# Designing an antibody Fv against a deazaflavin-dependent oxidoreductase

The target is a nitroreductase-family deazaflavin-dependent oxidoreductase from the Terrabacteria group.

Target sequence (residues unprefixed): MSDWNDKVIAEFRANGGQVGGHFAGEPLLLLHTVGAKSGQPRVHPMMYQKVDGGYAVFASKAGAPTNPDWYHNLIANPQTRAEIGTDTVELVARVATGDERERIWSAQKAAYPFFAEYERKTTRQIPVVVLEPAP

Starting Fv (H: heavy, L: light, each numbered sequentially): VH: EVHLVESGGGLVQPGRSLRLSCAASGFTLSLFNMHWVRQAPGKGLEWVSDINHKTGEIGYADSVKGRFTVSRDNAKNSLYLQMNSLRGEDTAIYYCAKSDFYLDDDGLISTWVWGQGTTVTVSS VL: DIQMTQSPILLSASVGDRVTITCRASQSIDRILNWYQQRTNGSPRLLIYAASNLESGVPSRFSGSGSGTDFTLTINSLQPDDEADYYCQQTYEYSGYTFGAGTRLEIK

Folding the sequences together gives this model.
Amino acid sequence: MSDWNDKVIAEFRANGGQVGGHFAGEPLLLLHTVGAKSGQPRVHPMMYQKVDGGYAVFASKAGAPTNPDWYHNLIANPQTRAEIGTDTVELVARVATGDERERIWSAQKAAYPFFAEYERKTTRQIPVVVLEPAP
Amino acid sequence: EVHLVESGGGLVQPGRSLRLSCAASGFTLSLFNMHWVRQAPGKGLEWVSDINHKTGEIGYADSVKGRFTVSRDNAKNSLYLQMNSLRGEDTAIYYCAKSDFYLDDDGLISTWVWGQGTTVTVSS
Amino acid sequence: DIQMTQSPILLSASVGDRVTITCRASQSIDRILNWYQQRTNGSPRLLIYAASNLESGVPSRFSGSGSGTDFTLTINSLQPDDEADYYCQQTYEYSGYTFGAGTRLEIK
């Protein structure tokens, strides 16, 4: 993890889920994953979209040609937790497909158009991951 | 197609004021963080100011604080730089830029797209 | 503010050469560094973002590396159109982004 992300995590936790600077007023969560190879716990700050029955996160990596490590970790171990505001929520990850993916992805591009720029930069289909409350 | 077009540059005397405009097309300006950057003749790039897309919070370089004011007009899809009490050292090409903000495992990703610039010359 | 120290200030090389430009940050900025090209009378053009990622439309002879405080832009097989000024930029801070002083690349 980067020193920058450690600073963001600390700020998130100290301020009830709020982070300043670029992310002032933005919806952030802290996603907990287990490293696919290392087995070590990892914490990832990321933006999310609130969706029916859960939260969506986006493996765009700014249009890079490969998916981010957190995506691979999450697919390898989809049972997870996220810190949202001051709450910790137990979740299960799944990759959205079809009409569901299109709806969520279109809404994200409308709210944050640079996601459309990322899409144009790469040939991979950027995964949209839905995090649903665990039973 | 993303375009940023700066205008309003010109020759002005020291102590006077000038207002720069940046007209955006191909994207909605209020959904991006926006920046002003200047480049004095023969010199490098100097960040001048920014405006946060969501909160409207504005940052300024120490060299321009109290003299320059950033604003935007979402209806006109435009960013402005009001420059007061101009000095010779403010002579530069002024660029407008938009940036994304994306959080990844490697930290912040912030890529910029720039306009063509408008020239401000402060001289007697 | 984080200072970005760029070297060399002036670089002279021939078509086909491999050249290296370095940038050093006064504190760790992780990989939060961009490289720009600016041709004479042009505006800055993004080449590399997040230290090593090639921007769309940029030729693969450009590459970036580094993390923390030390960063390198490499141009393999230099072309005439590569004559330009090159700048690094940190966006690590929440505001007050800083650029290196620039490297002028001249083609012999």

None of these binders has been made or assayed, so all structures and binding effects are predictions.

## Round 1

Problem: H:G107, in CDR-H3, only grazes S2, W4 and N5. What does H:G107N do?

Solution: Predicted binding is essentially unchanged, and the starting design remains the baseline. The asparagine finds no lasting partner, which suggests that its amide adds little here.

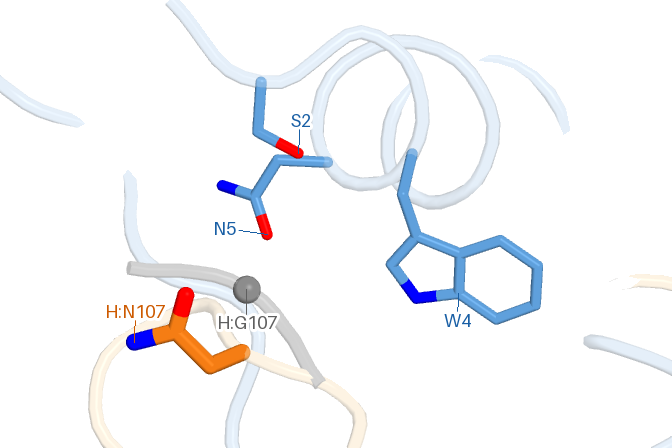
H:G107N near S2, W4 and N5, with the old side chain gray, the new one orange and target residues blue. The close-ups each come from a single predicted structure, whose polar contacts are dashed; some don't hold up in repeat predictions, and the text doesn't count them.

## Round 2

Problem: H:D105 hydrogen-bonds to H44 and the W70 backbone, and L:D30, in CDR-L1, to the backbone of D3 and W4. Each lies near a target acid, D69 and D3 respectively. How do the neutral replacements H:D105Q and L:D30N fare together?

Solution: They reduce predicted binding and are dropped. H:Q105 bonds to D69 instead of H44 and W70, while L:N30 contacts only S2. The lost bonds may outweigh any relief from charge repulsion.

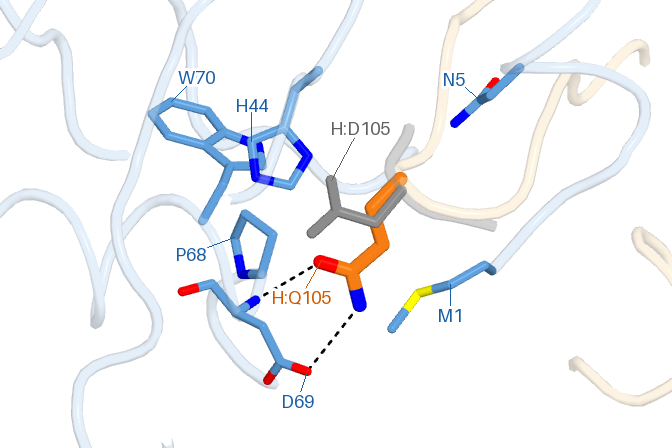
H:D105Q with N5, H44, D69 and W70.

## Round 3

Problem: H:D104 bonds to N5 through its backbone, and H:D105 touches H44 and W70. What follows from H:D104E with H:D105G?

Solution: Predicted binding is about the same, so the baseline stays. The longer glutamate reaches A59, S60, K61 and W70, and the glycine backbone bonds to N5, H44 and P45. Losses elsewhere, including the bond from H:H53 to E26, may cancel these gains.

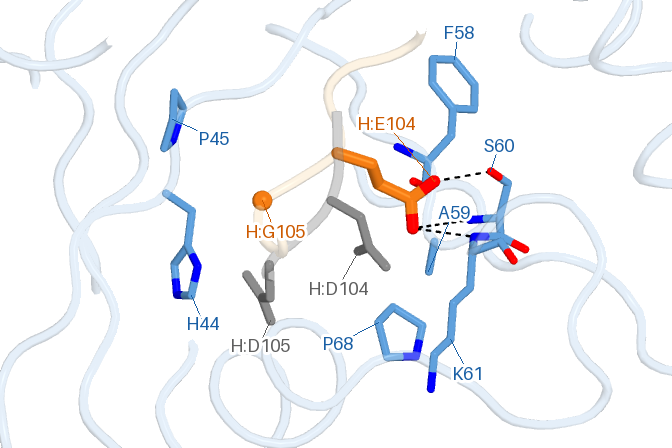
H:D104E and H:D105G with H44, P45, A59, S60 and K61.

## Round 4

Problem: L:D30 bonds to the backbone of D3 and W4, and L:Y97, in CDR-L3, bonds to H22. What happens with L:D30L and L:Y97L?

Solution: Predicted binding is greatly reduced, and neither is kept. L:L30 rests against D3 and W4, L:L97 loses steady contact, and the salt bridge from H:K98 to E117 disappears. Leucine side chains cannot hydrogen-bond, which could matter at either site.

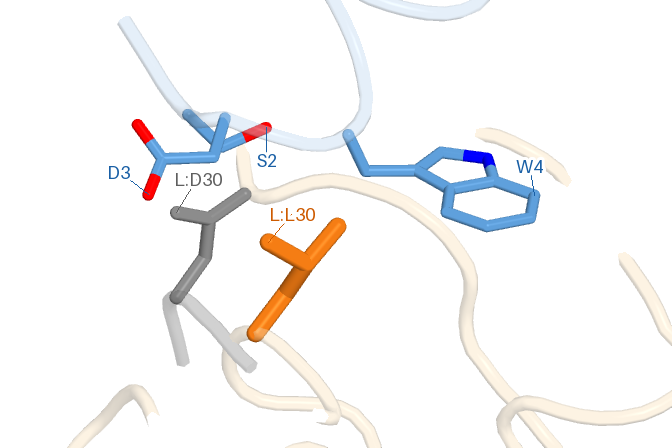
L:D30L beside S2, D3 and W4.

## Round 5

Problem: In CDR-H3, H:D100 touches F114 and bonds to Y118, while H:S110 has no stable target partner. What is the effect of H:D100V plus H:S110R?

Solution: The pair sharply reduces predicted binding and is discarded. The valine only brushes F114, the arginine lies against W4 and H22, and the Fv shifts, breaking the bond from H:Y102 to S60. Making room for arginine may contribute, though the two effects cannot be separated.

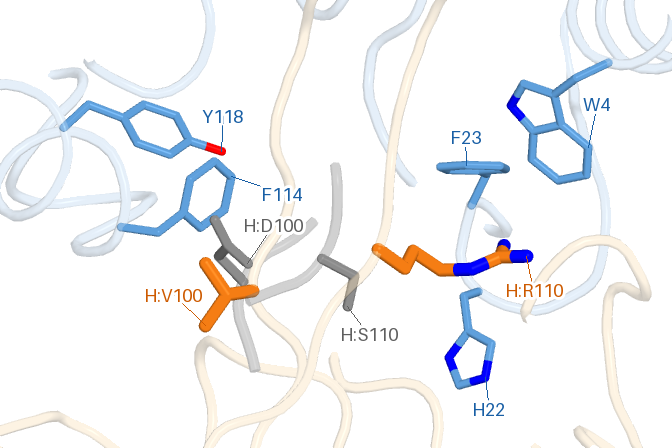
H:D100V and H:S110R with W4, H22, F114 and Y118.

## Round 6

Problem: H:N52, in CDR-H2, bonds to the G21 backbone, and L:E55, in CDR-L2, forms a salt bridge with K121. How does the design respond to H:N52H and L:E55Q?

Solution: Predicted binding is improved, and both enter the baseline. The histidine bonds to the backbone of G21 and H22 and leans on A24, while the glutamine lets go of K121. An imidazole ring plausibly suits this loop by combining polar bonds with packing, but either replacement could be responsible.

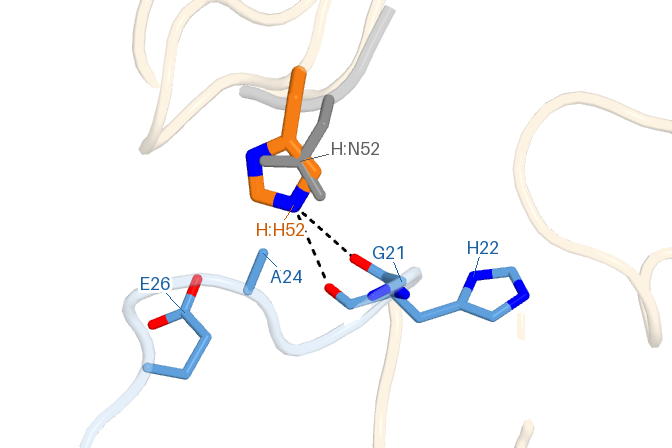
H:N52H with G21, H22, A24 and E26.

## Round 7

Problem: L:T91, in CDR-L3, now bonds to H22 through its backbone. Does L:T91V, which swaps a hydroxyl for a methyl, make a difference?

Solution: It improves predicted binding and is carried forward. The valine only skims H22, and the contacts do not explain the gain.

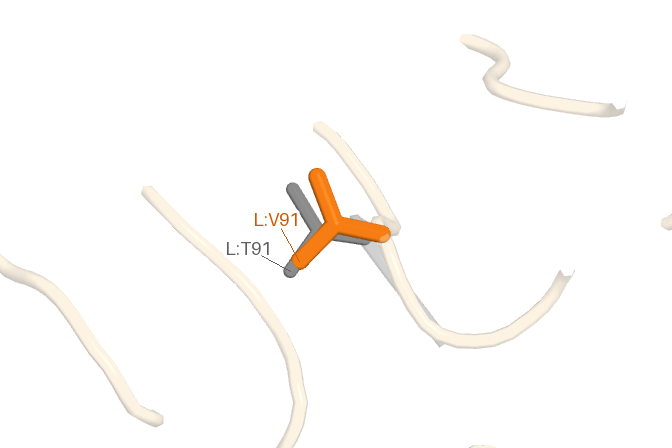
L:T91V, with no target residue near enough to draw.

## Round 8

Problem: H:F32, in CDR-H1, rests on P113, and H:F101, in CDR-H3, lies against F23, E26 and M47. What comes of H:F32S with H:F101D?

Solution: The result is improved predicted binding, so both join the baseline. The serine makes no lasting contact. The aspartate bonds to H22 and still touches F23, and the backbones of L:Y92 and L:Y94 also gain bonds to H22. A smaller residue at H:101 may let this target loop settle against both chains, although H:F32S could contribute.

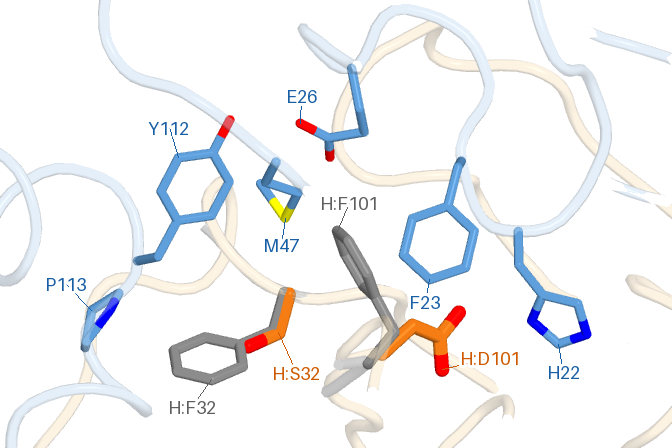
H:F101D and H:F32S with H22, F23, E26, M47 and P113.

## Round 9

Problem: H:G107 lightly touches S2 and N5, while L:D30 bonds to S2 and the backbone of D3 and W4. What do H:G107A and L:D30N do together?

Solution: Predicted binding is much reduced, and the baseline stands. The alanine grazes W4, and L:N30 touches W4 without the former bonds. Aspartate may be better at accepting bonds from the exposed backbone NH groups where this helix begins, but the alanine could share the blame.

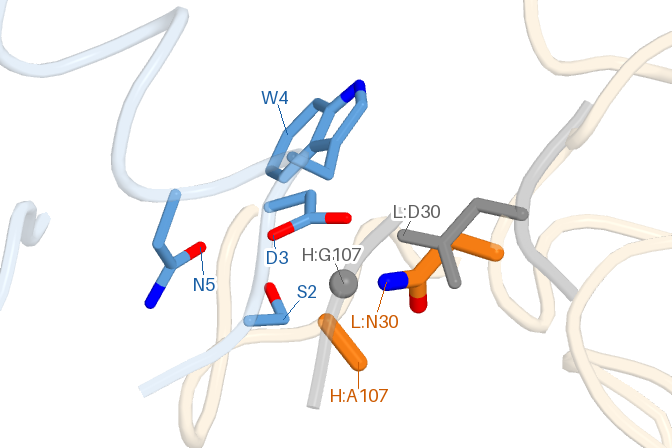
L:D30N and H:G107A with S2, D3, W4 and N5.

## Round 10

Problem: H:H52 contacts G21, H22 and A24, and H:D105 bonds to N5 and H44. How do the larger aromatics of H:H52W and H:D105Y fare?

Solution: With predicted binding strongly reduced, both are rejected. The tyrosine spreads over target residues L31, T33, H44, M46 and W70, but the tryptophan keeps only a contact with H22. The Fv shifts, and H:D101 loses H22. The added bulk probably disturbs the fit around that loop.

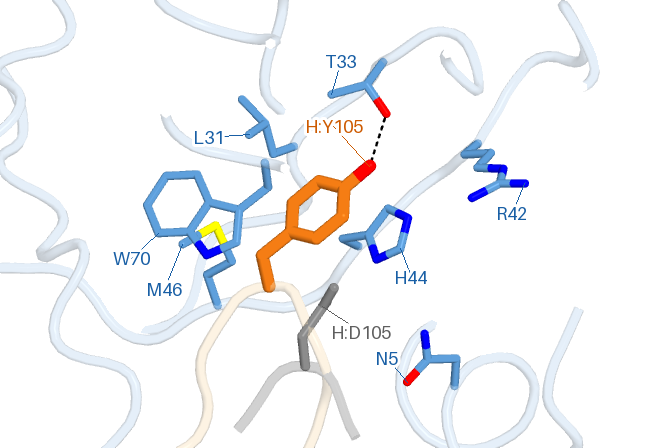
H:D105Y with target residues L31, T33, H44, M46 and W70.

## Round 11

Problem: H:G107 still sits at the fringe of S2 and N5. What does H:G107L do alone?

Solution: It reduces predicted binding, so glycine stays. The leucine scarcely reaches W4, while H:Y102 loses its bonds to S60 and K61 and H:D104 takes up S60. Since asparagine is tolerated on the earlier baseline, the trouble may be a hydrophobic side chain that rearranges CDR-H3 without finding a pocket.

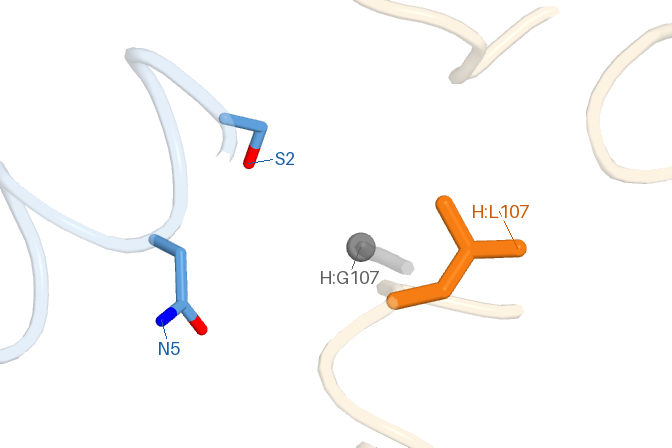
H:G107L near S2 and N5.

## Round 12

Problem: H:D101 bonds to H22 and sits against it and F23. What is the effect of H:D101Y?

Solution: Predicted binding is reduced by a wide margin, and aspartate is retained. The tyrosine touches both residues, but H22 loses its bonds to this position, L:Y92 and L:Y94. The large ring may crowd the site.

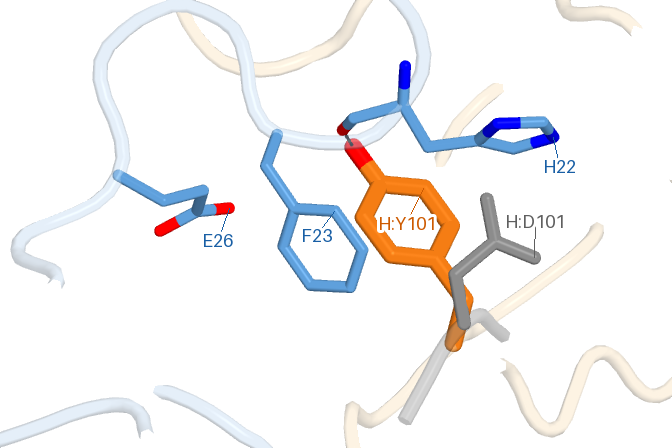
H:D101Y with H22, F23 and E26.

## Round 13

Problem: H:L31, in CDR-H1, touches P113, and H:L103, in CDR-H3, nestles among F23, L28 and P45. What happens with H:L31F and H:L103V?

Solution: Together they reduce predicted binding, leaving the baseline as it is. The phenylalanine still meets only P113, while the valine keeps F23 and P45 but trades L28 for W4. Valine may be too short for this hydrophobic patch, though its effect is not isolated.

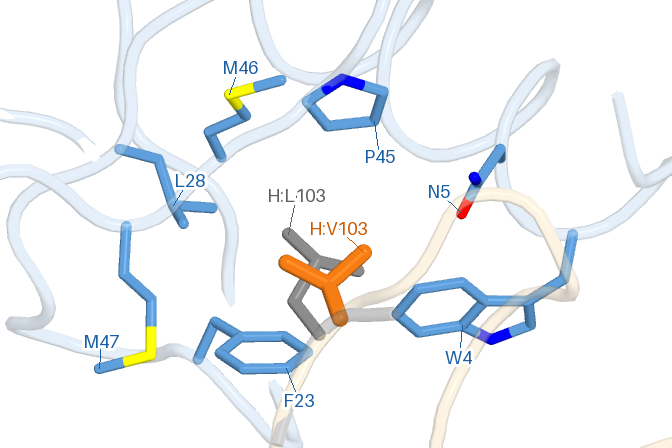
H:L103V with target residues W4, F23, L28 and P45.

## Round 14

Problem: H:D101 contacts H22 and F23, bonding to the former. How does the uncharged, similarly sized replacement H:D101N compare?

Solution: Predicted binding is roughly unchanged, and the baseline keeps aspartate. Asparagine touches both residues yet loses the same H22 bonds as tyrosine does. Size therefore seems to matter more here than charge or those bonds.

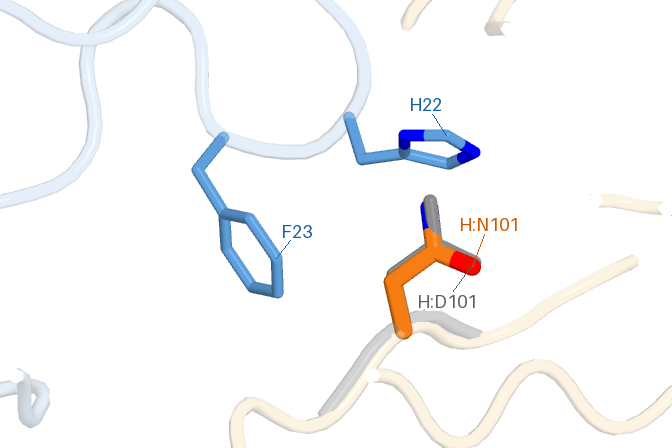
H:D101N beside H22 and F23.

## What the target wants

The best design comes from round 8 and carries H:F32S, H:N52H, H:F101D, L:E55Q and L:T91V. Its predicted binding is greatly improved over the start, and its interface is modelled with confidence.

Final sequence: VH: EVHLVESGGGLVQPGRSLRLSCAASGFTLSLSNMHWVRQAPGKGLEWVSDIHHKTGEIGYADSVKGRFTVSRDNAKNSLYLQMNSLRGEDTAIYYCAKSDDYLDDDGLISTWVWGQGTTVTVSS VL: DIQMTQSPILLSASVGDRVTITCRASQSIDRILNWYQQRTNGSPRLLIYAASNLQSGVPSRFSGSGSGTDFTLTINSLQPDDEADYYCQQVYEYSGYTFGAGTRLEIK

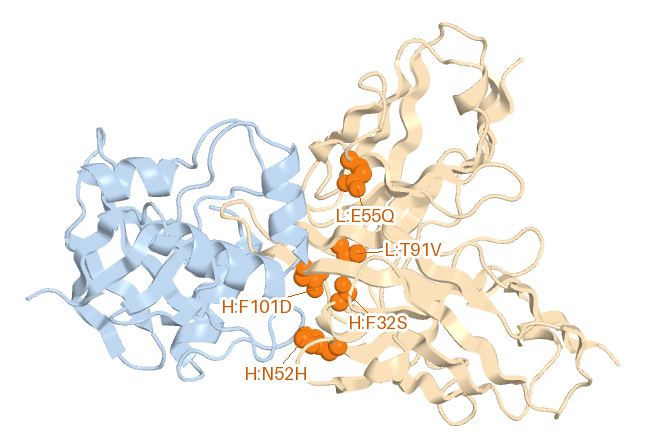
The final complex, with the target pale blue, the binder pale orange and the replaced side chains as orange spheres.

Along the target loop from G21 to E26, the predictions favor a compact polar residue, aspartate or asparagine, at H:101 and valine at L:91. Histidine at H:52 also appears to suit it, though only tried in a pair, while H:H53 and H:K54 supply polar partners for E26.

Elsewhere, the favored design places leucines at H:103 and H:108 against the hydrophobic surface around F23, and H:Y102 against F114, F115 and Y118, with bonds to S60 and K61. L:I32 and L:Y92 cover W4. Aspartate seems preferred at L:30, where the helix begins, although every replacement there comes with a second change.

The predictions argue against tyrosine at H:101 and leucine at H:107. Less directly, they discourage large aromatics at H:52 and H:105, valine at H:100 or H:103, and arginine at H:110. They generally favor side chains that fit the existing arrangement over bulky ones that add contacts but displace it.